# Side-chain requirements of a minibinder against a cyanobacterial resolvase

Target, a resolvase from Cyanobacteriota: MSFIAVIDPGRCKCGLLLVNLENTRVIHGQVLSSDCVEAQLQQWNQTSKLEQILIGDGTGSQTWKSQVGRWAPSTMLIPEKGTTLRARSRYWELWPVRGWQRLLPLGMRMPPVDLDAVAALVMLEDHLGIRFTWPGELPDFRVKTSLAR

Starting design, a 91-residue minibinder: HPHYTKSELRPLIVEVLTDFGDRFLAKGGDIEDFKLMFALQMLLNRFFSGEASAEELIAFWEKNKDEIRRISPRLYELMEQLVELYKAKMQ

Modelled complex:
Amino acid sequence: MSFIAVIDPGRCKCGLLLVNLENTRVIHGQVLSSDCVEAQLQQWNQTSKLEQILIGDGTGSQTWKSQVGRWAPSTMLIPEKGTTLRARSRYWELWPVRGWQRLLPLGMRMPPVDLDAVAALVMLEDHLGIRFTWPGELPDFRVKTSLAR
Amino acid sequence: HPHYTKSELRPLIVEVLTDFGDRFLAKGGDIEDFKLMFALQMLLNRFFSGEASAEELIAFWEKNKDEIRRISPRLYELMEQLVELYKAKMQ
């Protein structure tokens, strides 16, 4: 039982990921308002005891580390360099493109969703050197401004 | 017309652009219309990734909105809302 949360931090919105390291599966991925991140981590920690929180090391990352550190025994900054471009490539591996866009190079395809949660996955995979599976259909990656109860 | 958020507009815009490309491959059409829609797709890719500014989006829109309306009234409606969101933020 090895649950890890990953934050792709942002000023207004964040990518947030919950994974099971033991079976290398994504449990949840979402894009949410930055104001909701701590509450979401608290909810996850109640049902999936977090061993670690990983945070992209961009601007403001130390503030994030301070804000969320109480929700796991380990909180670590990890490199986020180059994750935006790689998130686009990774997205199409997870959910294959449809229609005429299949004829385009990866950089020309337009993803229908925000990629913040996929960027969190890319940071995690780069950090661990492990590929995760993301079972199921494309999640609703519209920015959430409140938590479901 | 419902008022969509940015997150709601993106999948709708992608759907319309994808449908346009599918129809163009199947039935052909005006190559200049395809070029314009493709240029819009490239700009939107850069905009949603943060590589293009709202000013660039608005400039492209103001230059091309009449042609976009002629080619796809549905796309015009969606793009108008997207641009208005960013015009409002700039005030």

Binder helices 1 and 2 face a site centred on target residues Trp100 to Asp114, with Arg142 and Val143 at one edge. All structures and binding effects are computed, not measured. Below, substituted residues are the binder's and their contact partners are the target's.

## The two contact helices

Round 1 combines V14Y, D22W and S49Y. Val14 packs against Met110 and Pro112, Asp22 contacts Trp100 and hydrogen-bonds to its backbone, and Ser49 grazes Thr84 and Arg88. Predicted binding is sharply reduced. No reliable pose emerges, and none of the three bulky rings can be blamed individually.

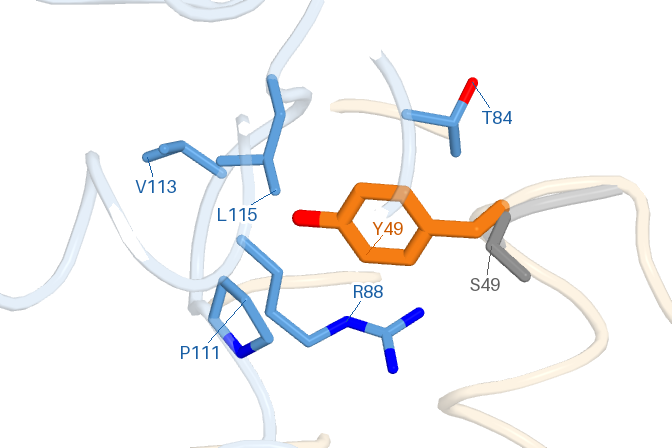
S49Y overlaid on the earlier pose near Thr84 and Arg88, with the old side chain gray, the new one orange and target residues blue. Here and below, any dashes link polar atoms that lie close in one sampled model; the text counts only contacts that most of the models share.

Round 2 tests R10D. Arg10 hydrogen-bonds to the Pro111 and Val113 backbone, rests against Pro112 and Val113, and forms a salt bridge with Asp114. The result is greatly reduced predicted binding, without a dependable pose. Aspartate probably cannot replace the hydrogen bonds and may repel Asp114.

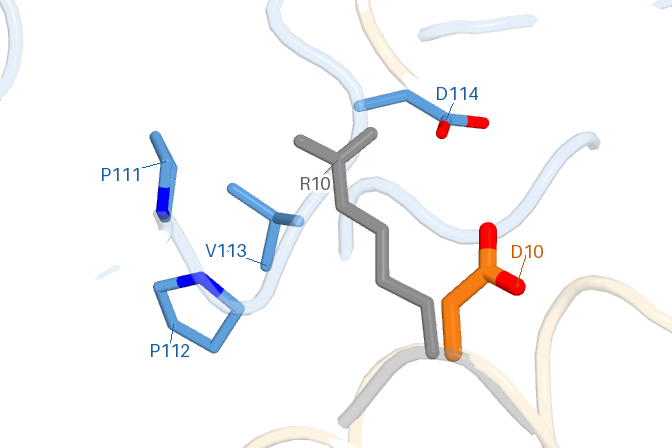
R10D overlaid on the earlier pose beside target Pro111 to Asp114.

In round 3, N45I replaces a helix 2 asparagine that touches Met110 and hydrogen-bonds to the Met108 and Arg109 backbone. Predicted binding is essentially unchanged. Isoleucine packs against all three, perhaps offsetting the lost bonds, but the starting design is retained.

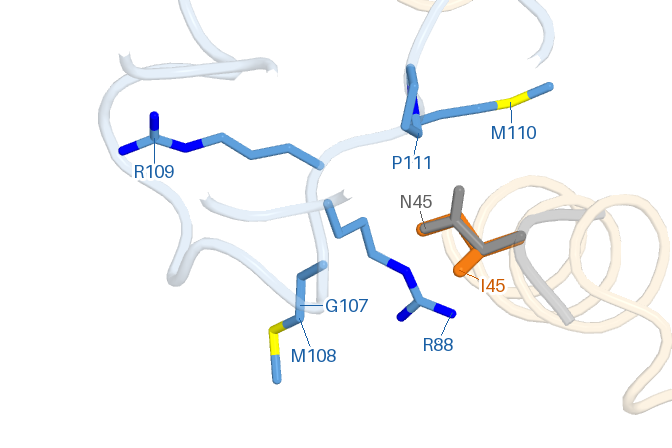
N45I beside target Met108, Arg109 and Met110.

Round 4 introduces F38W where phenylalanine lies against Trp100 and Leu104. Predicted binding is reduced. The pose is uncertain, but the larger indole may fit this hydrophobic patch poorly.

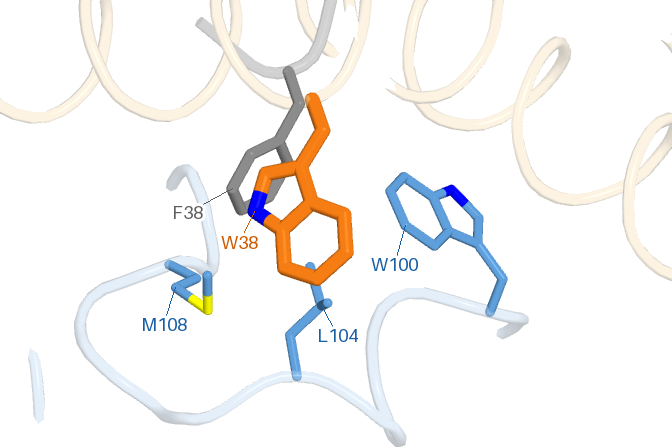
F38W near target Trp100, Leu104 and Met108.

## The Trp100–Pro112 surface and the supporting helices

Round 5 makes T18D at a helix 1 threonine that hydrogen-bonds to Gln101. Predicted binding is greatly improved, and this becomes the best design so far. Aspartate keeps the bond, and its carboxylate may be a better acceptor for the glutamine amide. Elsewhere, binder Glu8 gains contact with Arg142 and binder Leu25 with Leu103, while binder Asn45 trades its Met108 backbone bond for one to Arg88.

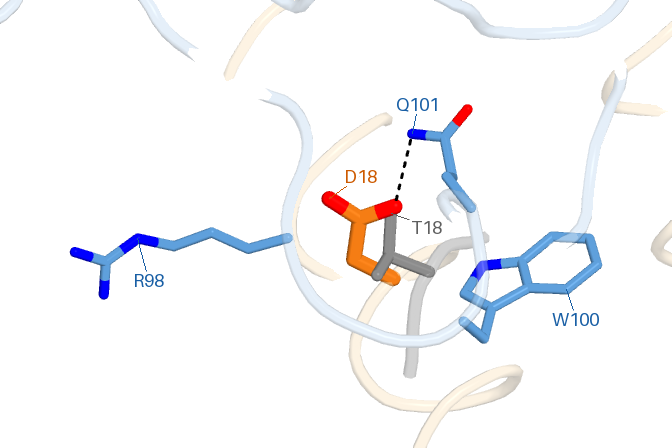
T18D near target Arg98, Trp100 and Gln101.

Round 6 brings together P11A, G21F and Q41N. Pro11 and Gly21 only brush Pro112 and Trp100, respectively, while Gln41 touches Met110 and hydrogen-bonds to Gln101 and the Met108 backbone. Together they reduce predicted binding. Phe21 and Asn41 both pack against Trp100, but the shorter Asn41 loses the glutamine's bonds and Met110 contact. That is a plausible cause, though it is not isolated.

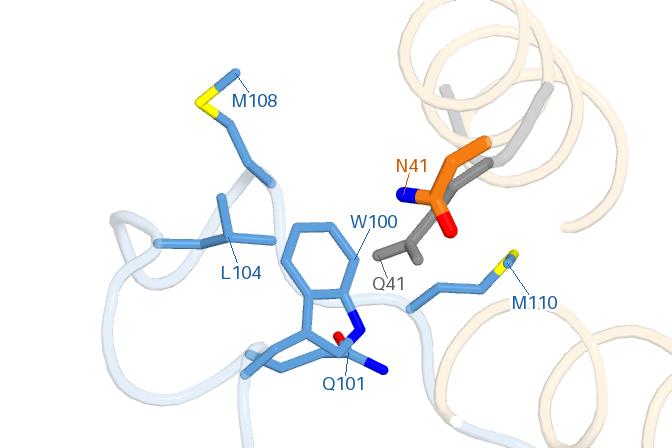
Q41N among target Trp100, Gln101, Met108 and Met110.

In round 7, V14F alters the valine resting on Met110 and Pro112. Predicted binding is strongly reduced. No trustworthy pose results, and the space probably cannot hold an aromatic ring.

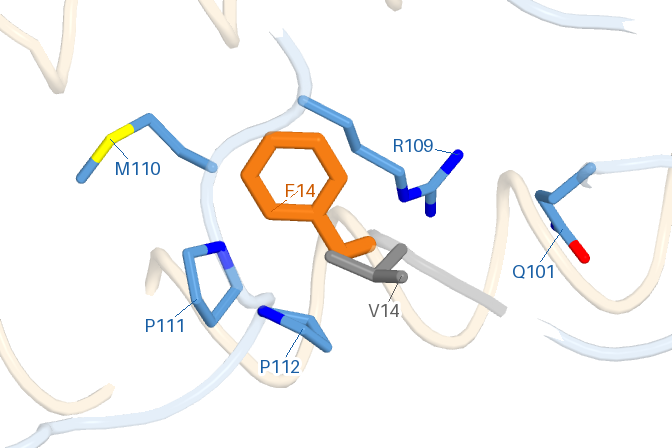
V14F beside target Met110, Pro111 and Pro112.

Round 8 tests K89A in helix 4, where lysine has no steady contact with the target. A large reduction in predicted binding follows. Alanine makes no steady contact either, and minor shifts at the interface do not explain the result.

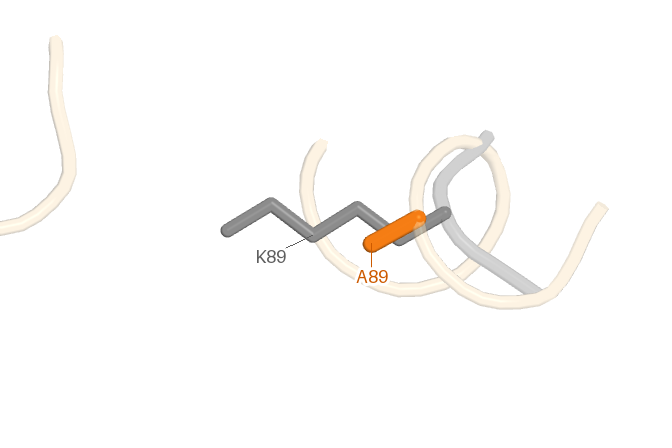
K89A, with no target residue close enough to draw.

Round 9 applies D18L to the aspartate bonded to Gln101. Predicted binding is much reduced. Leucine touches Gln101 but cannot hydrogen-bond through its side chain, and binder Gln41 loses its Met108 backbone bond. Nonpolar packing seems a poor replacement for a polar partner here.

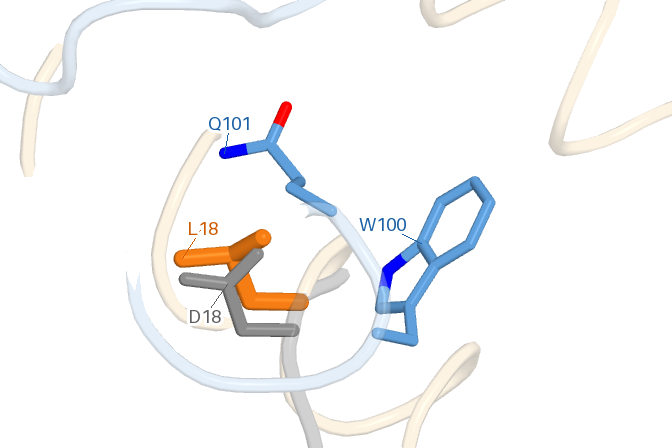
D18L beside target Trp100 and Gln101.

Round 10 combines Q41H, W61F and L75M. Gln41 bonds to Gln101 and the Met108 backbone and touches Met110, whereas Trp61 in helix 3 and Leu75 in helix 4 lack steady target contacts. The trio greatly improves predicted binding and is carried forward. His41 keeps the Met108 bond and packs against Trp100, Gln101 and Met110. Binder Asp18 adds a hydrogen bond to Trp100 and packs against both it and Gln101. An imidazole that can both pack and bond may suit this mixed surface, but Phe61 and Met75, though still away from the target, could also contribute.

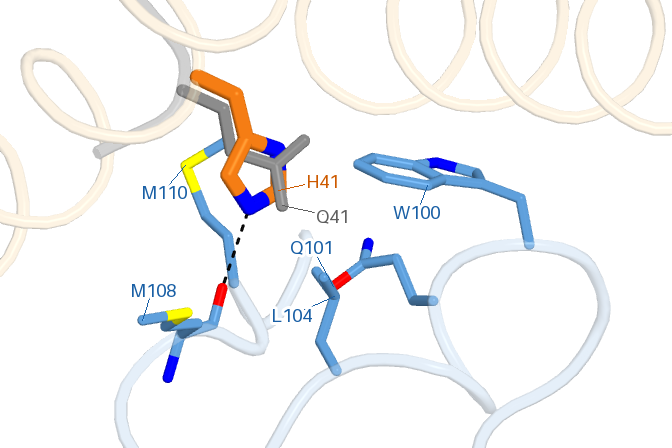
Q41H among target Trp100, Gln101, Met108 and Met110.

In round 11, D22V replaces the aspartate bonded to the Trp100 backbone. Predicted binding is sharply reduced against the best design so far. Valine touches Trp100 without the bond, and binder Leu25 and His41 lose their packing on that residue. The bond may help hold the tryptophan against its neighbours.

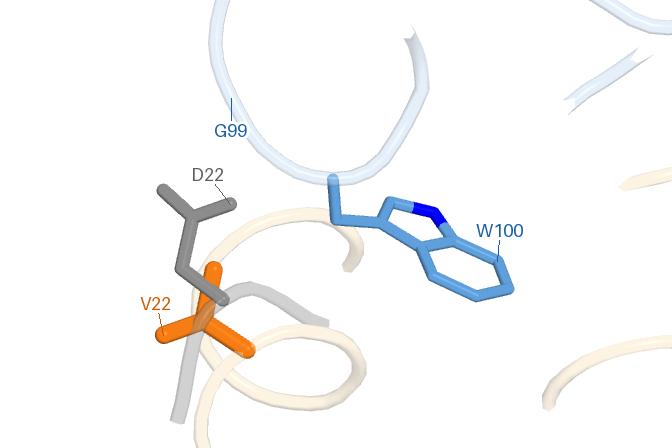
D22V beside target Gly99 and Trp100.

## The Met110–Asp114 loop and its flanks

Round 12 places V14E at the contact with Met110 and Pro112. Predicted binding is greatly reduced, and the pose is unresolved. Burying a longer, charged side chain against these nonpolar residues is probably costly.

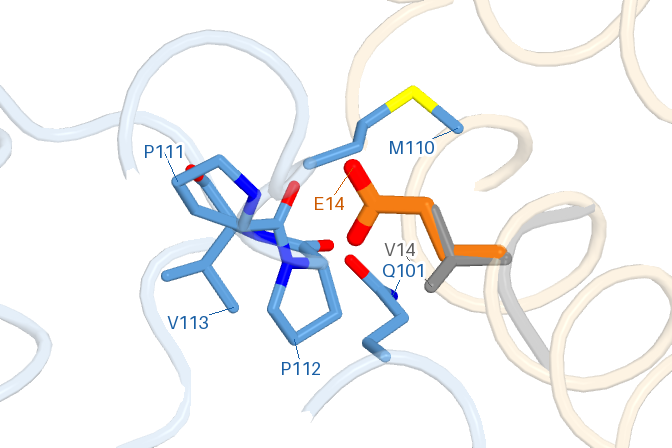
V14E overlaid on the earlier pose near target Met110 and Pro112.

Round 13 tests R10Q at the arginine that bonds to the loop backbone and pairs with Asp114. Predicted binding stays about the same, and the substitution is not kept. Glutamine preserves the bonds to Pro111 and Val113 and the packing on Pro112 and Val113. Binder Lys6 takes over the Asp114 salt bridge, although it also approaches the like-charged target Lys13. Backbone bonding therefore appears more important at position 10 than positive charge.

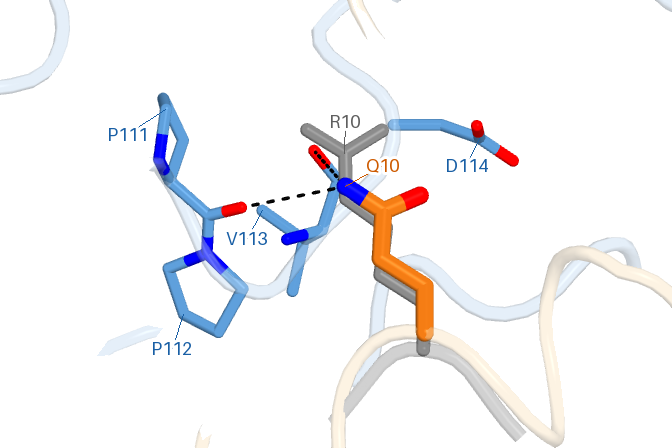
R10Q beside target Pro111 to Asp114.

In round 14, N45K replaces an asparagine that now bonds to Arg88 and the Gly107 backbone and touches Met110. The substitution leaves predicted binding effectively unchanged and is not adopted. Lysine keeps the Gly107 and Met110 contacts but brings a like charge near Arg88. As with isoleucine, retained Met110 packing may be enough.

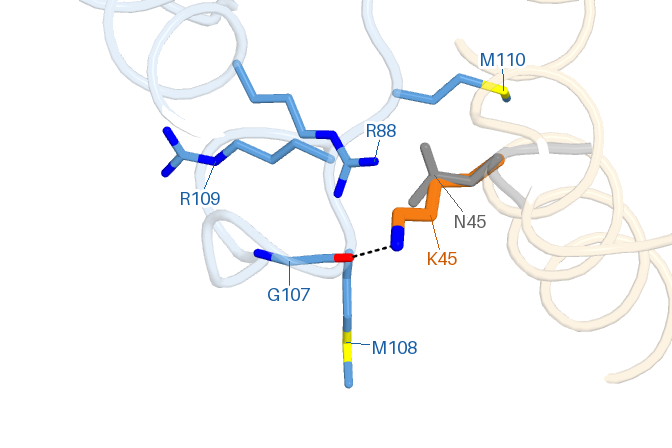
N45K near target Arg88, Gly107 and Met110.

Round 15 makes F34L in helix 2, where the ring now only skims Trp100. Predicted binding shows no clear change, so Phe34 stays. Leucine has no steady target contact, suggesting that the ring adds little.

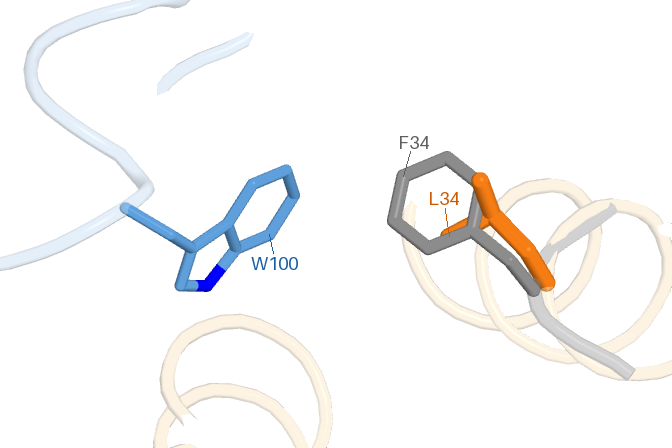
F34L near target Trp100.

Round 16 combines D18S, D22V and F34I. Asp18 bonds to and packs against Trp100 and Gln101, Asp22 bonds to the Trp100 backbone, and Phe34 grazes Trp100. Predicted binding is heavily reduced, with no credible pose. D22V alone causes a large loss and could account for this, leaving the effects of the other two unknown.

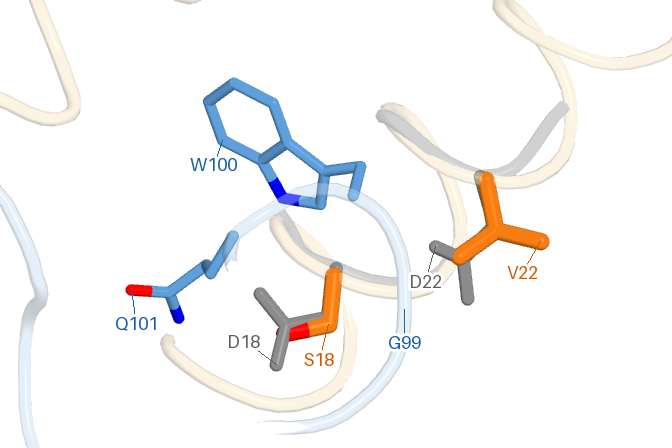
D18S and D22V overlaid on the earlier pose beside target Gly99, Trp100 and Gln101.

Round 17 introduces R10W at the arginine contacting Pro111 through Asp114. Predicted binding is strongly reduced. No reliable pose is found, but a rigid indole probably cannot reproduce the backbone bonds available to flexible arginine or glutamine.

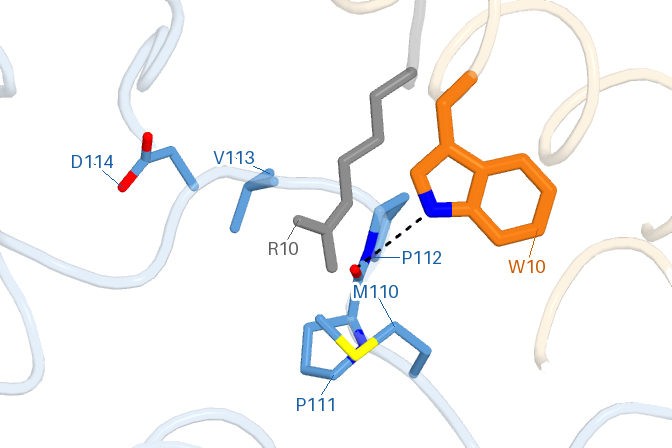
R10W near target Met110 to Asp114.

## The complete interface

The best design overall comes from round 10. It carries T18D, Q41H, W61F and L75M, and has a confidently modelled interface and greatly improved predicted binding relative to the start.

Final sequence: HPHYTKSELRPLIVEVLDDFGDRFLAKGGDIEDFKLMFALHMLLNRFFSGEASAEELIAFFEKNKDEIRRISPRMYELMEQLVELYKAKMQ

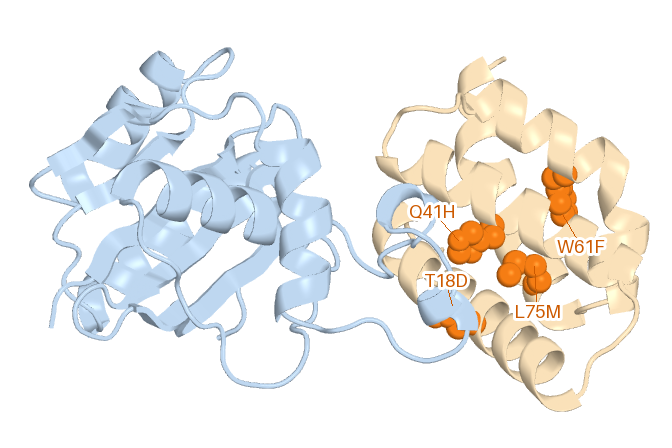
The final complex, with the target pale blue, the binder pale orange and side chains that differ from the start as orange spheres.

The predictions favor polar anchors on either side of compact hydrophobic packing. Target Trp100 and Gln101 are best met by aspartates at binder positions 18 and 22. Position 10 needs a long, flexible hydrogen-bond donor, arginine or glutamine, for the Pro111 and Val113 backbone, with a positive charge near Asp114 in both cases. Between these anchors, small nonpolar Val14 suits Met110 and Pro112, and Phe38 suits Trp100 and Leu104. His41 combines packing with a Met108 backbone bond, although its benefit is seen only alongside W61F and L75M. Binder Ser7, Glu8, Leu25, Met42, Leu44 and Phe48 add contacts but are not varied, while positions 34 and 45 tolerate the replacements tried.

The predictions argue against aspartate or tryptophan at position 10, an aromatic or acidic residue at 14, aliphatic replacements at 18 or 22, and tryptophan at 38. They also favor keeping binder Lys89, for reasons the interface does not reveal.